Client: What surface does this nanobody cover? The target is a bacterial polymerase beta nucleotidyltransferase domain-containing protein.

Target sequence: MKYPTNITNLKDFLELFFKEKNKKVKIILFGSRARNSNTKHSDIDIAIISKEDISEEIVILKELLENSLLPQKVDIINFSKAPDSLKEEILKEGKVWIDLTK

Starting nanobody: DVQLVESGGGLVQAGGSLRLSCAASGFTLGDYWMYWGRQAPGKGREWVSDIIQDLDLTYYASSVKGRFTISRDNAKNTLYLQMNNLKPEDTALYYCVKRSTDSDGRIYLVWGQGTQVTVSS

Here is the predicted structure of the unmutated complex.
Amino acid sequence: MKYPTNITNLKDFLELFFKEKNKKVKIILFGSRARNSNTKHSDIDIAIISKEDISEEIVILKELLENSLLPQKVDIINFSKAPDSLKEEILKEGKVWIDLTK
Amino acid sequence: DVQLVESGGGLVQAGGSLRLSCAASGFTLGDYWMYWGRQAPGKGREWVSDIIQDLDLTYYASSVKGRFTISRDNAKNTLYLQMNNLKPEDTALYYCVKRSTDSDGRIYLVWGQGTQVTVSS
């Protein structure tokens, strides 16, 4: 699987990763990128929502992205395990970026 | 027009139960990320529980987990909150909330008028 180098191919990478794992997920952008207040250098904050246990997939993703040439830091949140305040932030402002539940 | 009408609040003793209803009109409730919020006197609004479309996944604030159950009936276009083992801390105005997206892709929330829940000790 080819490592991502920008946000556009990060999206393609995430779609392929979860499709290959046969996991139905929604991936939500939150933080500055959801508010449209980001710069090109801003972190990429994503939350992943699934009926299935995706804990192992998230560990694998964090390792793969740490080894990538993507210049931005990707913060990956398992929505089901997020603190209440973070769930509320994501609910209020998060944008559905990727939807593999259909 | 989008409308959310909450009902089923009232006065109840601690340990009691209530079921809140939110009748939705002007949209198909099952197509949207819906939630219940609440506002206690002198406090800000807080998220209580949500139900995510397409997955029917439900999430709960830690303070209500195990006691409250969110559900919906798509045939009646109605959202529910079953509240069991109520505590005085649950006293609040409870709101049904629809997560919407404007033409610019921004998230905005549509709130109902609310239904009052008062739990006496």
């Amino acid at each position: 699987m080819k490592y991502p180098t920008n946000i556009t191919n990060l999206k393609d990478f995430l779609e392929l990763f979860f499709k290959e794992k046969n996991k139905k997920v929604k991936i939500i952008l939150f933080g500055s990128r959801a508010r449209n207040s980001n710069t090109k250098h801003s972190d990429i904050d994503i939350a992943i929502i699934s009926k299935e246990d995706i804990s192992e997939e998230i560990v694998i993703l964090k390792e793969l992205l740490e080894n990538s040439l993507l210049p931005q830091k990707v913060d990956i949140i398992n929505f089901s395990k997020a603190p209440d305040s973070l769930k509320e932030e994501i609910l209020k402002e998060g944008k559905v970026w990727i939807d593999l539940t259909k | 027009d989008v409308q959310l009408v909450e009902s089923g609040g009232g006065l109840v003793q601690a340990g009691g139960s209530l079921r809140l209803s939110c009748a939705a009109s002007g949209f198909t409730l099952g197509d949207y990320w819906m939630y219940w919020g609440r506002q206690a006197p002198g406090k800000g609004r807080e998220w209580v529980s949500d139900i995510i479309q397409d997955l029917d996944l439900t999430y709960y604030a830690s303070s209500v987990k195990g006691r409250f159950t969110i559900s919906r009936d798509n045939a009646k276009n109605t959202l529910y909150l079953q509240m069991n083992n109520l505590k005085p801390e649950d006293t609040a105005l409870y709101y049904c909330v629809k997560r919407s997206t404007d033409s610019d892709g921004r998230i905005y929330l549509v709130w109902g008028q609310g239904t009052q829940v008062t739990v006496s000790s």

Consultant: It covers a helical stretch near the target's C-terminus and the neighboring strands and loops, where hydrophobic side chains lie among charged ones. All structures and outcomes here are computed predictions, so real binding may differ. Numbering is sequential along each chain, and each round modifies the reference, the best design so far.

Client: Round 1 gives the binder Y35F, I52M and G105K. What happens?

Consultant: Predicted binding is about unchanged, so the starting design stays the reference. In CDR1, F35 still rests on target L91 without the hydroxyl. In CDR2, M52 keeps isoleucine's contacts with target K26 and I49, while CDR3's K105, like the glycine, only grazes target K95. Binder Y59 loses contact with target K87.

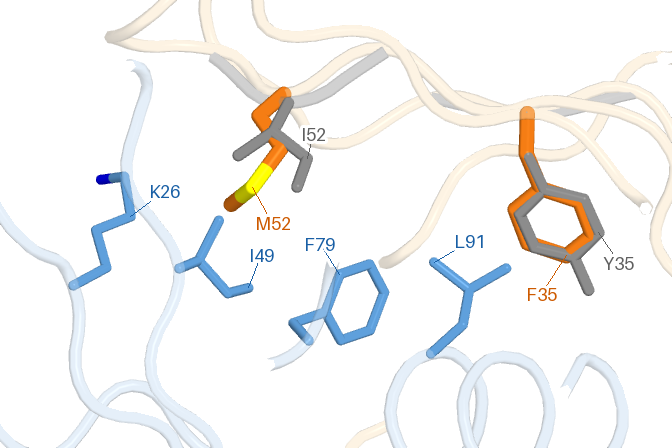
Binder I52M and Y35F, with old side chains gray, new ones orange, and target K26, I49, F79 and L91 blue. Here and below, any dashes link polar atoms that lie close in one sampled model; only those that persist from model to model count as bonds in the text.

Client: What about D54I, L55H and R99N in round 2?

Consultant: They are predicted to diminish binding greatly. In the reference, binder D54 forms a salt bridge with target K26, binder L55 lies against target K26, K51 and T101, and CDR3's R99 hydrogen-bonds to the target backbone at L91 and G94. The variant cannot be placed reliably, but lost charge and reach are plausible causes.

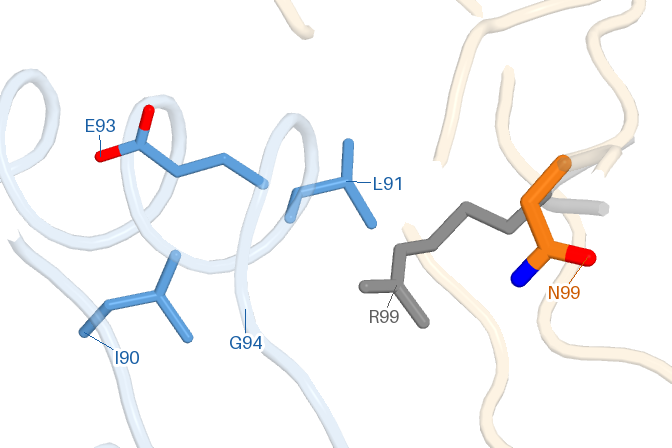
Binder R99N, overlaid on the reference pose, near target L91 and G94.

Client: Round 3 pairs Q53P in CDR2 with L109F in CDR3.

Consultant: That pair is predicted to diminish binding, leaving the pose uncertain. The original residues only brush target K26 and K92, respectively, so the contacts don't explain it.

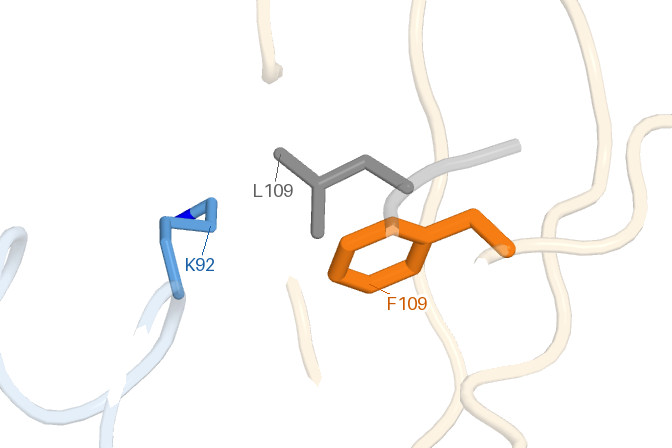
Binder L109F beside target K92.

Client: And I52P with G105S in round 4?

Consultant: Expect sharply diminished binding, with no dependable pose. Proline may disturb the backbone that holds binder position 52 against target K26 and I49. Serine could also restrict CDR3, although K105 is tolerated in round 1.

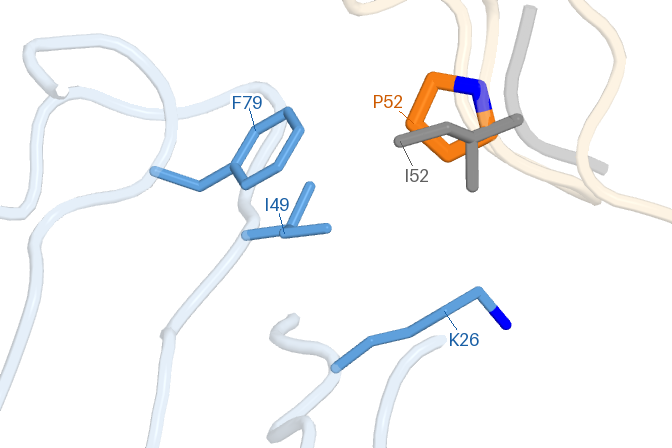
Binder I52P near target K26, I49 and F79.

Client: How does round 5 fare, with Y35V, D54E and I107W?

Consultant: These replacements are predicted to diminish binding severely. They shrink the binder's contact residue at target L91, lengthen its salt-bridging side chain at target K26, and add bulk where CDR3's I107 meets target E93. With no trustworthy pose, poor fit is only an inference.

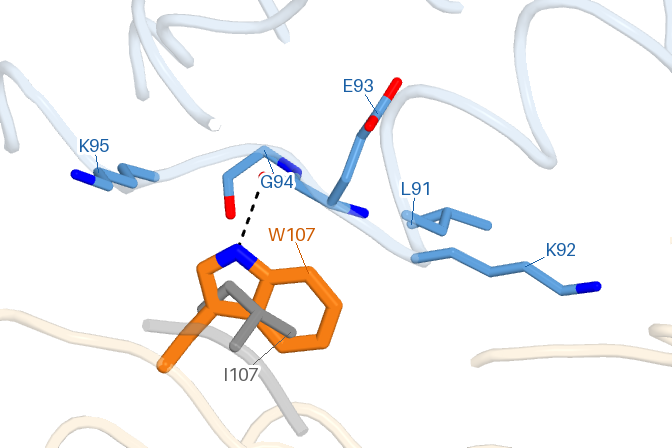
Binder I107W alongside target residues L91 to K95.

Client: Round 6 brings Y59F, R99L and G105M.

Consultant: Modelled binding is greatly diminished, and the orientation is unclear. CDR2's Y59 originally sits against target I49, F79, S80 and K87, and phenylalanine retains its ring. Leucine cannot supply binder R99's side-chain hydrogen bonds, which makes it a suspect, though its effect isn't isolated.

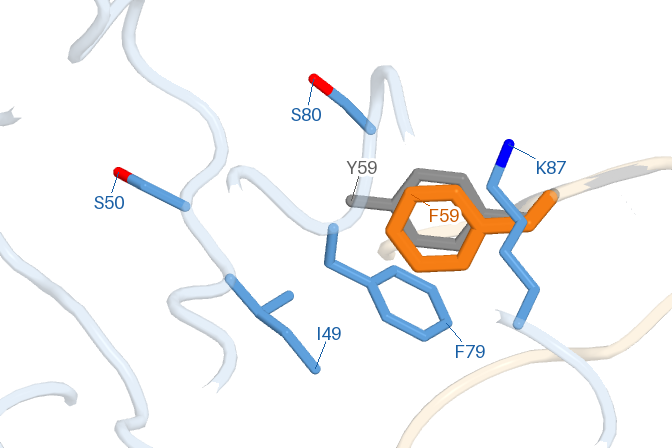
Binder Y59F, overlaid on the reference pose, near target I49, F79, S80 and K87.

Client: What do L55V and L57S do in round 7?

Consultant: Together they are predicted to diminish binding substantially. Both CDR2 leucines lean on target K51, and binder L57 also touches target S50. No reliable complex emerges, but shorter side chains may cover the lysine's hydrocarbon stem less well.

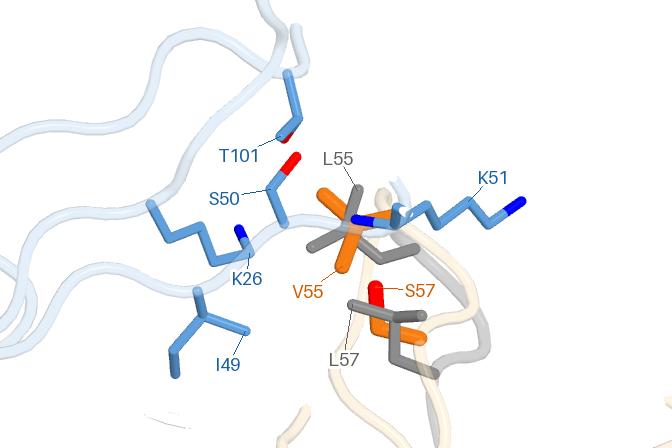
Binder L55V and L57S near target K26, S50, K51 and T101.

Client: Round 8 combines I52Q, G105Q and I107N.

Consultant: Binding is expected to diminish steeply, and the binder has no convincing placement. Polar amides replace the isoleucines that meet target K26, I49 and E93, possibly giving up useful nonpolar packing.

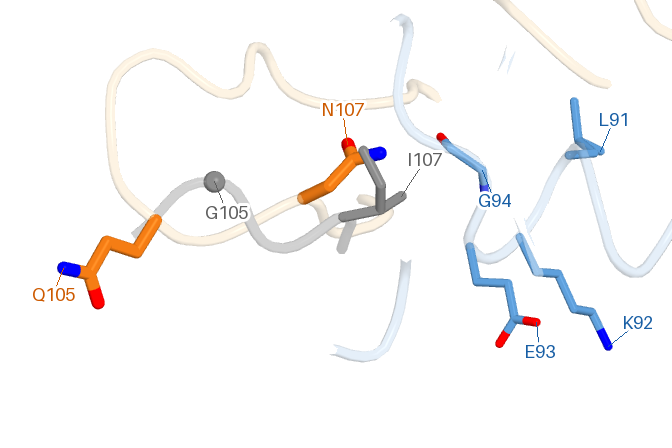
Binder I107N and G105Q, overlaid on the reference pose, near target residues L91 to G94.

Client: And Y35I, L57Q and Y59K in round 9?

Consultant: This set is also predicted to diminish binding greatly. The binder loses rings that touch target L91 and F79, plus the leucine at target S50 and K51. Lysine might also be repelled by target K87, but the pose is too uncertain to tell.

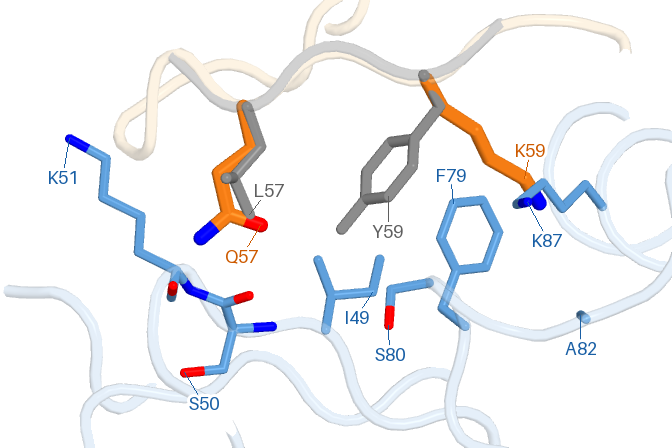
Binder Y59K and L57Q, overlaid on the reference pose, near target S50, K51, F79 and K87.

Client: What follows from Y35L, L57I and R99Q in round 10?

Consultant: The prediction is heavily diminished binding, without a settled pose. Glutamine may fall short of the target backbone that arginine reaches. The other replacements stay hydrophobic but change the shapes offered to target L91, S50 and K51.

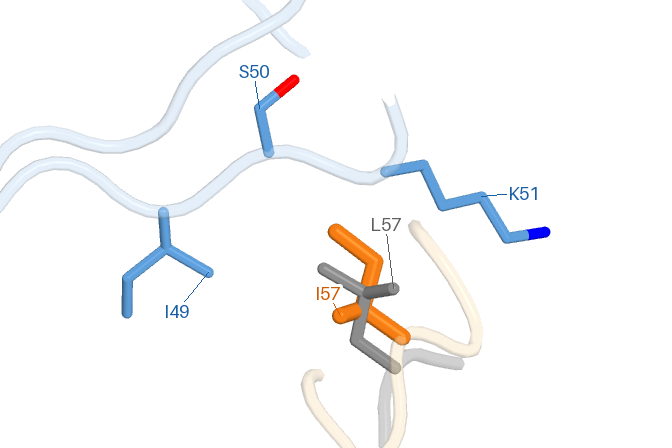
Binder L57I beside target I49, S50 and K51.

Client: Round 11 changes CDR3 with I107G and Y108F.

Consultant: It is predicted to diminish binding, and the placement becomes doubtful. Glycine removes the side chain resting on target E93 and may loosen the loop. Binder Y108 has no consistent target contact to lose.

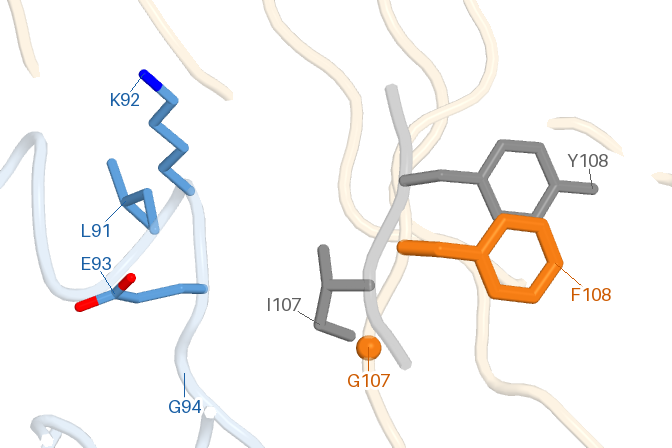
Binder I107G and Y108F near target residues L91 to G94.

Client: How about D50I and R106N in round 12?

Consultant: These are predicted to boost binding, and both enter the new reference. CDR2's I50 touches target L91 as the aspartate does, but a nonpolar side chain probably suits that leucine better. In CDR3, R106 only skims target N36, whereas N106 hydrogen-bonds to target N36 and K95. Binder R99 gains a hydrogen bond to target I90's backbone, while framework W47 loses its backbone hydrogen bond with target E88. Neither replacement can take sole credit.

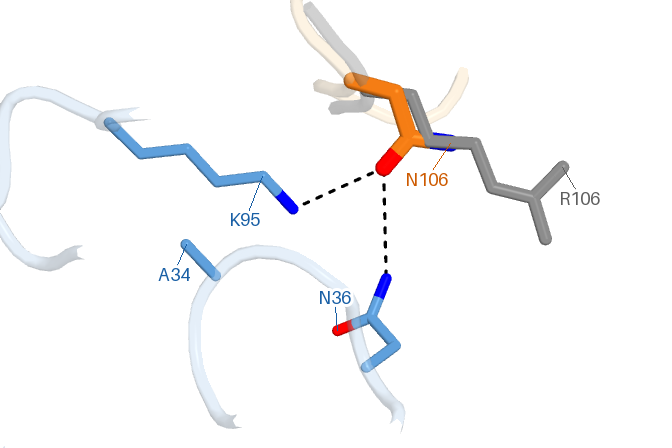
Binder R106N near target A34, N36 and K95.

Client: Round 13 applies R99K and N106D to that reference.

Consultant: Predicted binding diminishes. Binder K99 still bonds to the target backbone at L91 and G94 but misses I90. Binder D106 keeps its bond to target N36 and loses the one to K95, despite their opposite charges. Added packing, of binder K99 on target L91 and binder I107 on target K95, apparently doesn't compensate.

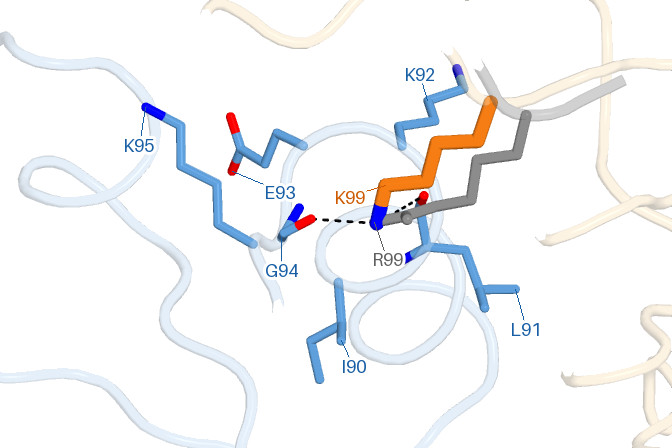
Binder R99K alongside target residues I90 to K95.

Client: What about D54S, L57N and R99G in round 14?

Consultant: They are predicted to diminish binding drastically, with no credible pose. The likely costs are the salt bridge to target K26, the leucine against target K51, and arginine's bonds to the target backbone.

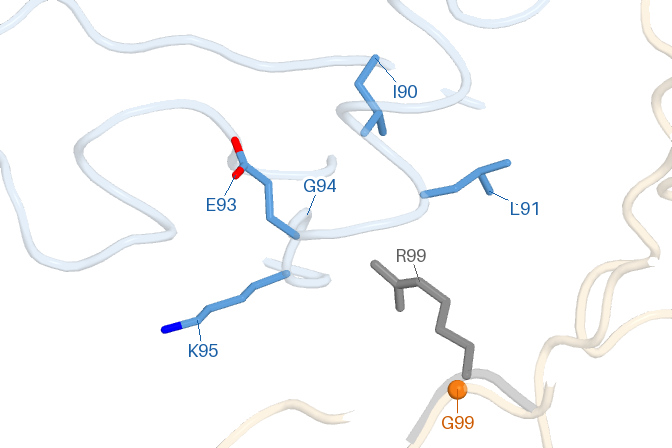
Binder R99G, overlaid on the reference pose, near target I90, L91 and G94.

Client: Round 15 pairs I107V with L109F.

Consultant: The combination is expected to diminish binding. Binder F109 settles against target K92, which leucine only brushes, but binder V107 has just a glancing contact with target E93. Binder Y35 gains a hydrogen bond to target L91's backbone. Losses elsewhere may outweigh the gains: binder L55 stops packing against target K51, and binder R99 releases target I90.

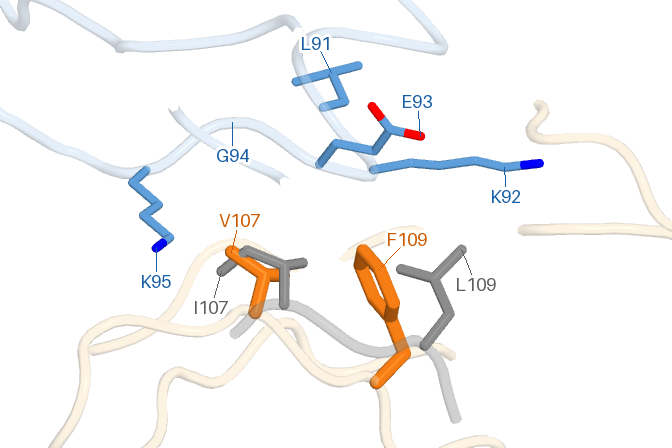
Binder I107V and L109F alongside target residues L91 to K95.

Client: And D54F with G105R in round 16?

Consultant: Binding is predicted to diminish greatly, and no pose is convincing. Phenylalanine cannot form the salt bridge with target K26. Since a positive charge at binder position 105 is tolerated in round 1, D54F seems the likelier cause.

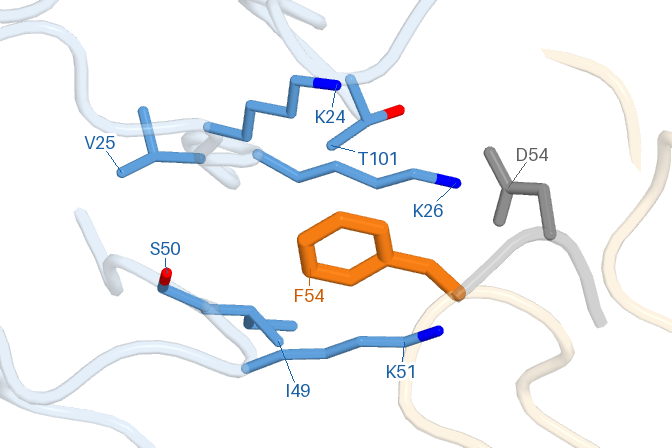
Binder D54F near target K26, I49, K51 and T101.

Client: Round 17 introduces D54W, L57W and Y59F.

Consultant: Modelled binding diminishes sharply. Binder W57 extends beyond leucine's contact with target K51 to K24, I49, S50 and T101, and the ring at binder position 59 shifts from target F79 and S80 to I49, K51 and F79. However, binder W54 makes no lasting contact, binder I52 leaves target I49, and binder L55 stops packing against target K26 and K51. The added bulk may displace CDR2 just as its salt bridge disappears.

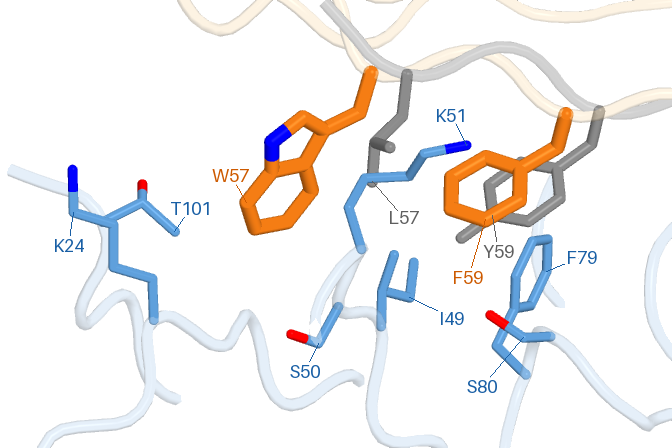
Binder L57W and Y59F near target K24, I49, K51 and F79.

Client: What do Y35F, Q53N and I107V do in round 18?

Consultant: They are predicted to boost binding, and all are kept. Binder V107 lies against target K92 as well as isoleucine's partner, E93. Binder N53 gains a faint contact with target K26, neither ring at binder position 35 contacts the target consistently, and binder I52 loses target I49. Valine also appears in round 15, with the opposite outcome, so its value may depend on the accompanying replacements.

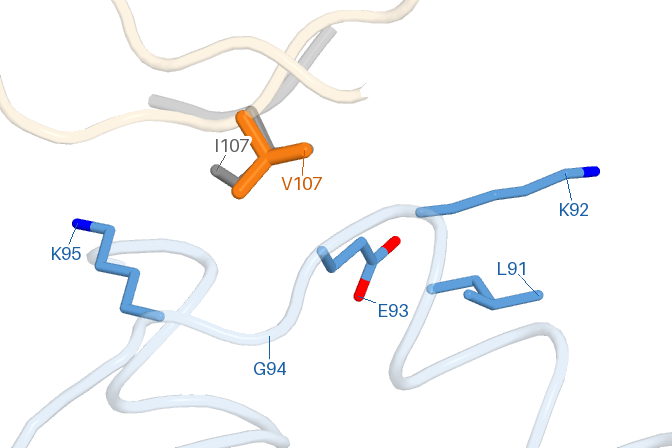
Binder I107V alongside target residues L91 to K95.

Client: Which design is best overall?

Consultant: The round 18 design, whose Y35F, D50I, Q53N, R106N and I107V are together predicted to boost binding greatly over the start. Confidence in its modelled interface is moderate.

Its sequence: DVQLVESGGGLVQAGGSLRLSCAASGFTLGDYWMFWGRQAPGKGREWVSIIINDLDLTYYASSVKGRFTISRDNAKNTLYLQMNNLKPEDTALYYCVKRSTDSDGNVYLVWGQGTQVTVSS

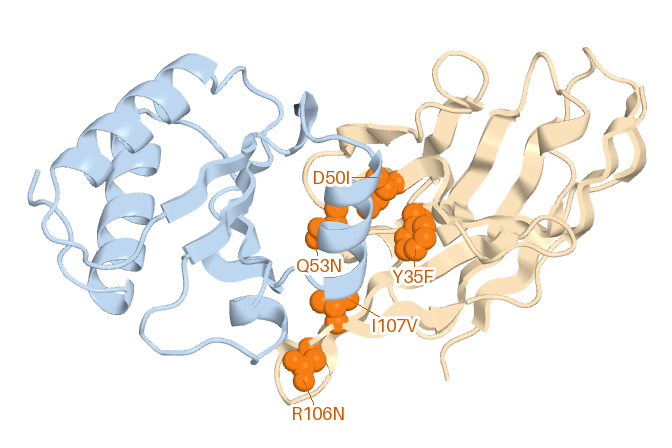
The whole final complex, with the target pale blue, the binder pale orange, and side chains that differ from the start as orange spheres.

Client: So what does this target want from a binder?

Consultant: The predictions favor nonpolar cover for target L91, supplied by binder W47 and I50. Binder W33 covers target I28, I49 and V96, and binder S62 hydrogen-bonds to target D84, though W33, W47 and S62 are never varied.

In CDR2, they favor aspartate at 54 for target K26, even with target D99 nearby, a hydrophobic residue at 52, leucines at 55 and 57 against target K51, and tyrosine at 59 against target F79. In CDR3, they favor arginine at 99 for the target backbone at I90, L91 and G94, asparagine at 106 for target N36 and K95, and a compact hydrophobic residue at 107 beside target E93.

They disfavor designs that replace binder D54 or R99, put proline or tryptophan at the tested CDR2 positions, remove the ring at binder position 35, or carry L109F. Because every round combines replacements, these individual preferences remain inferences.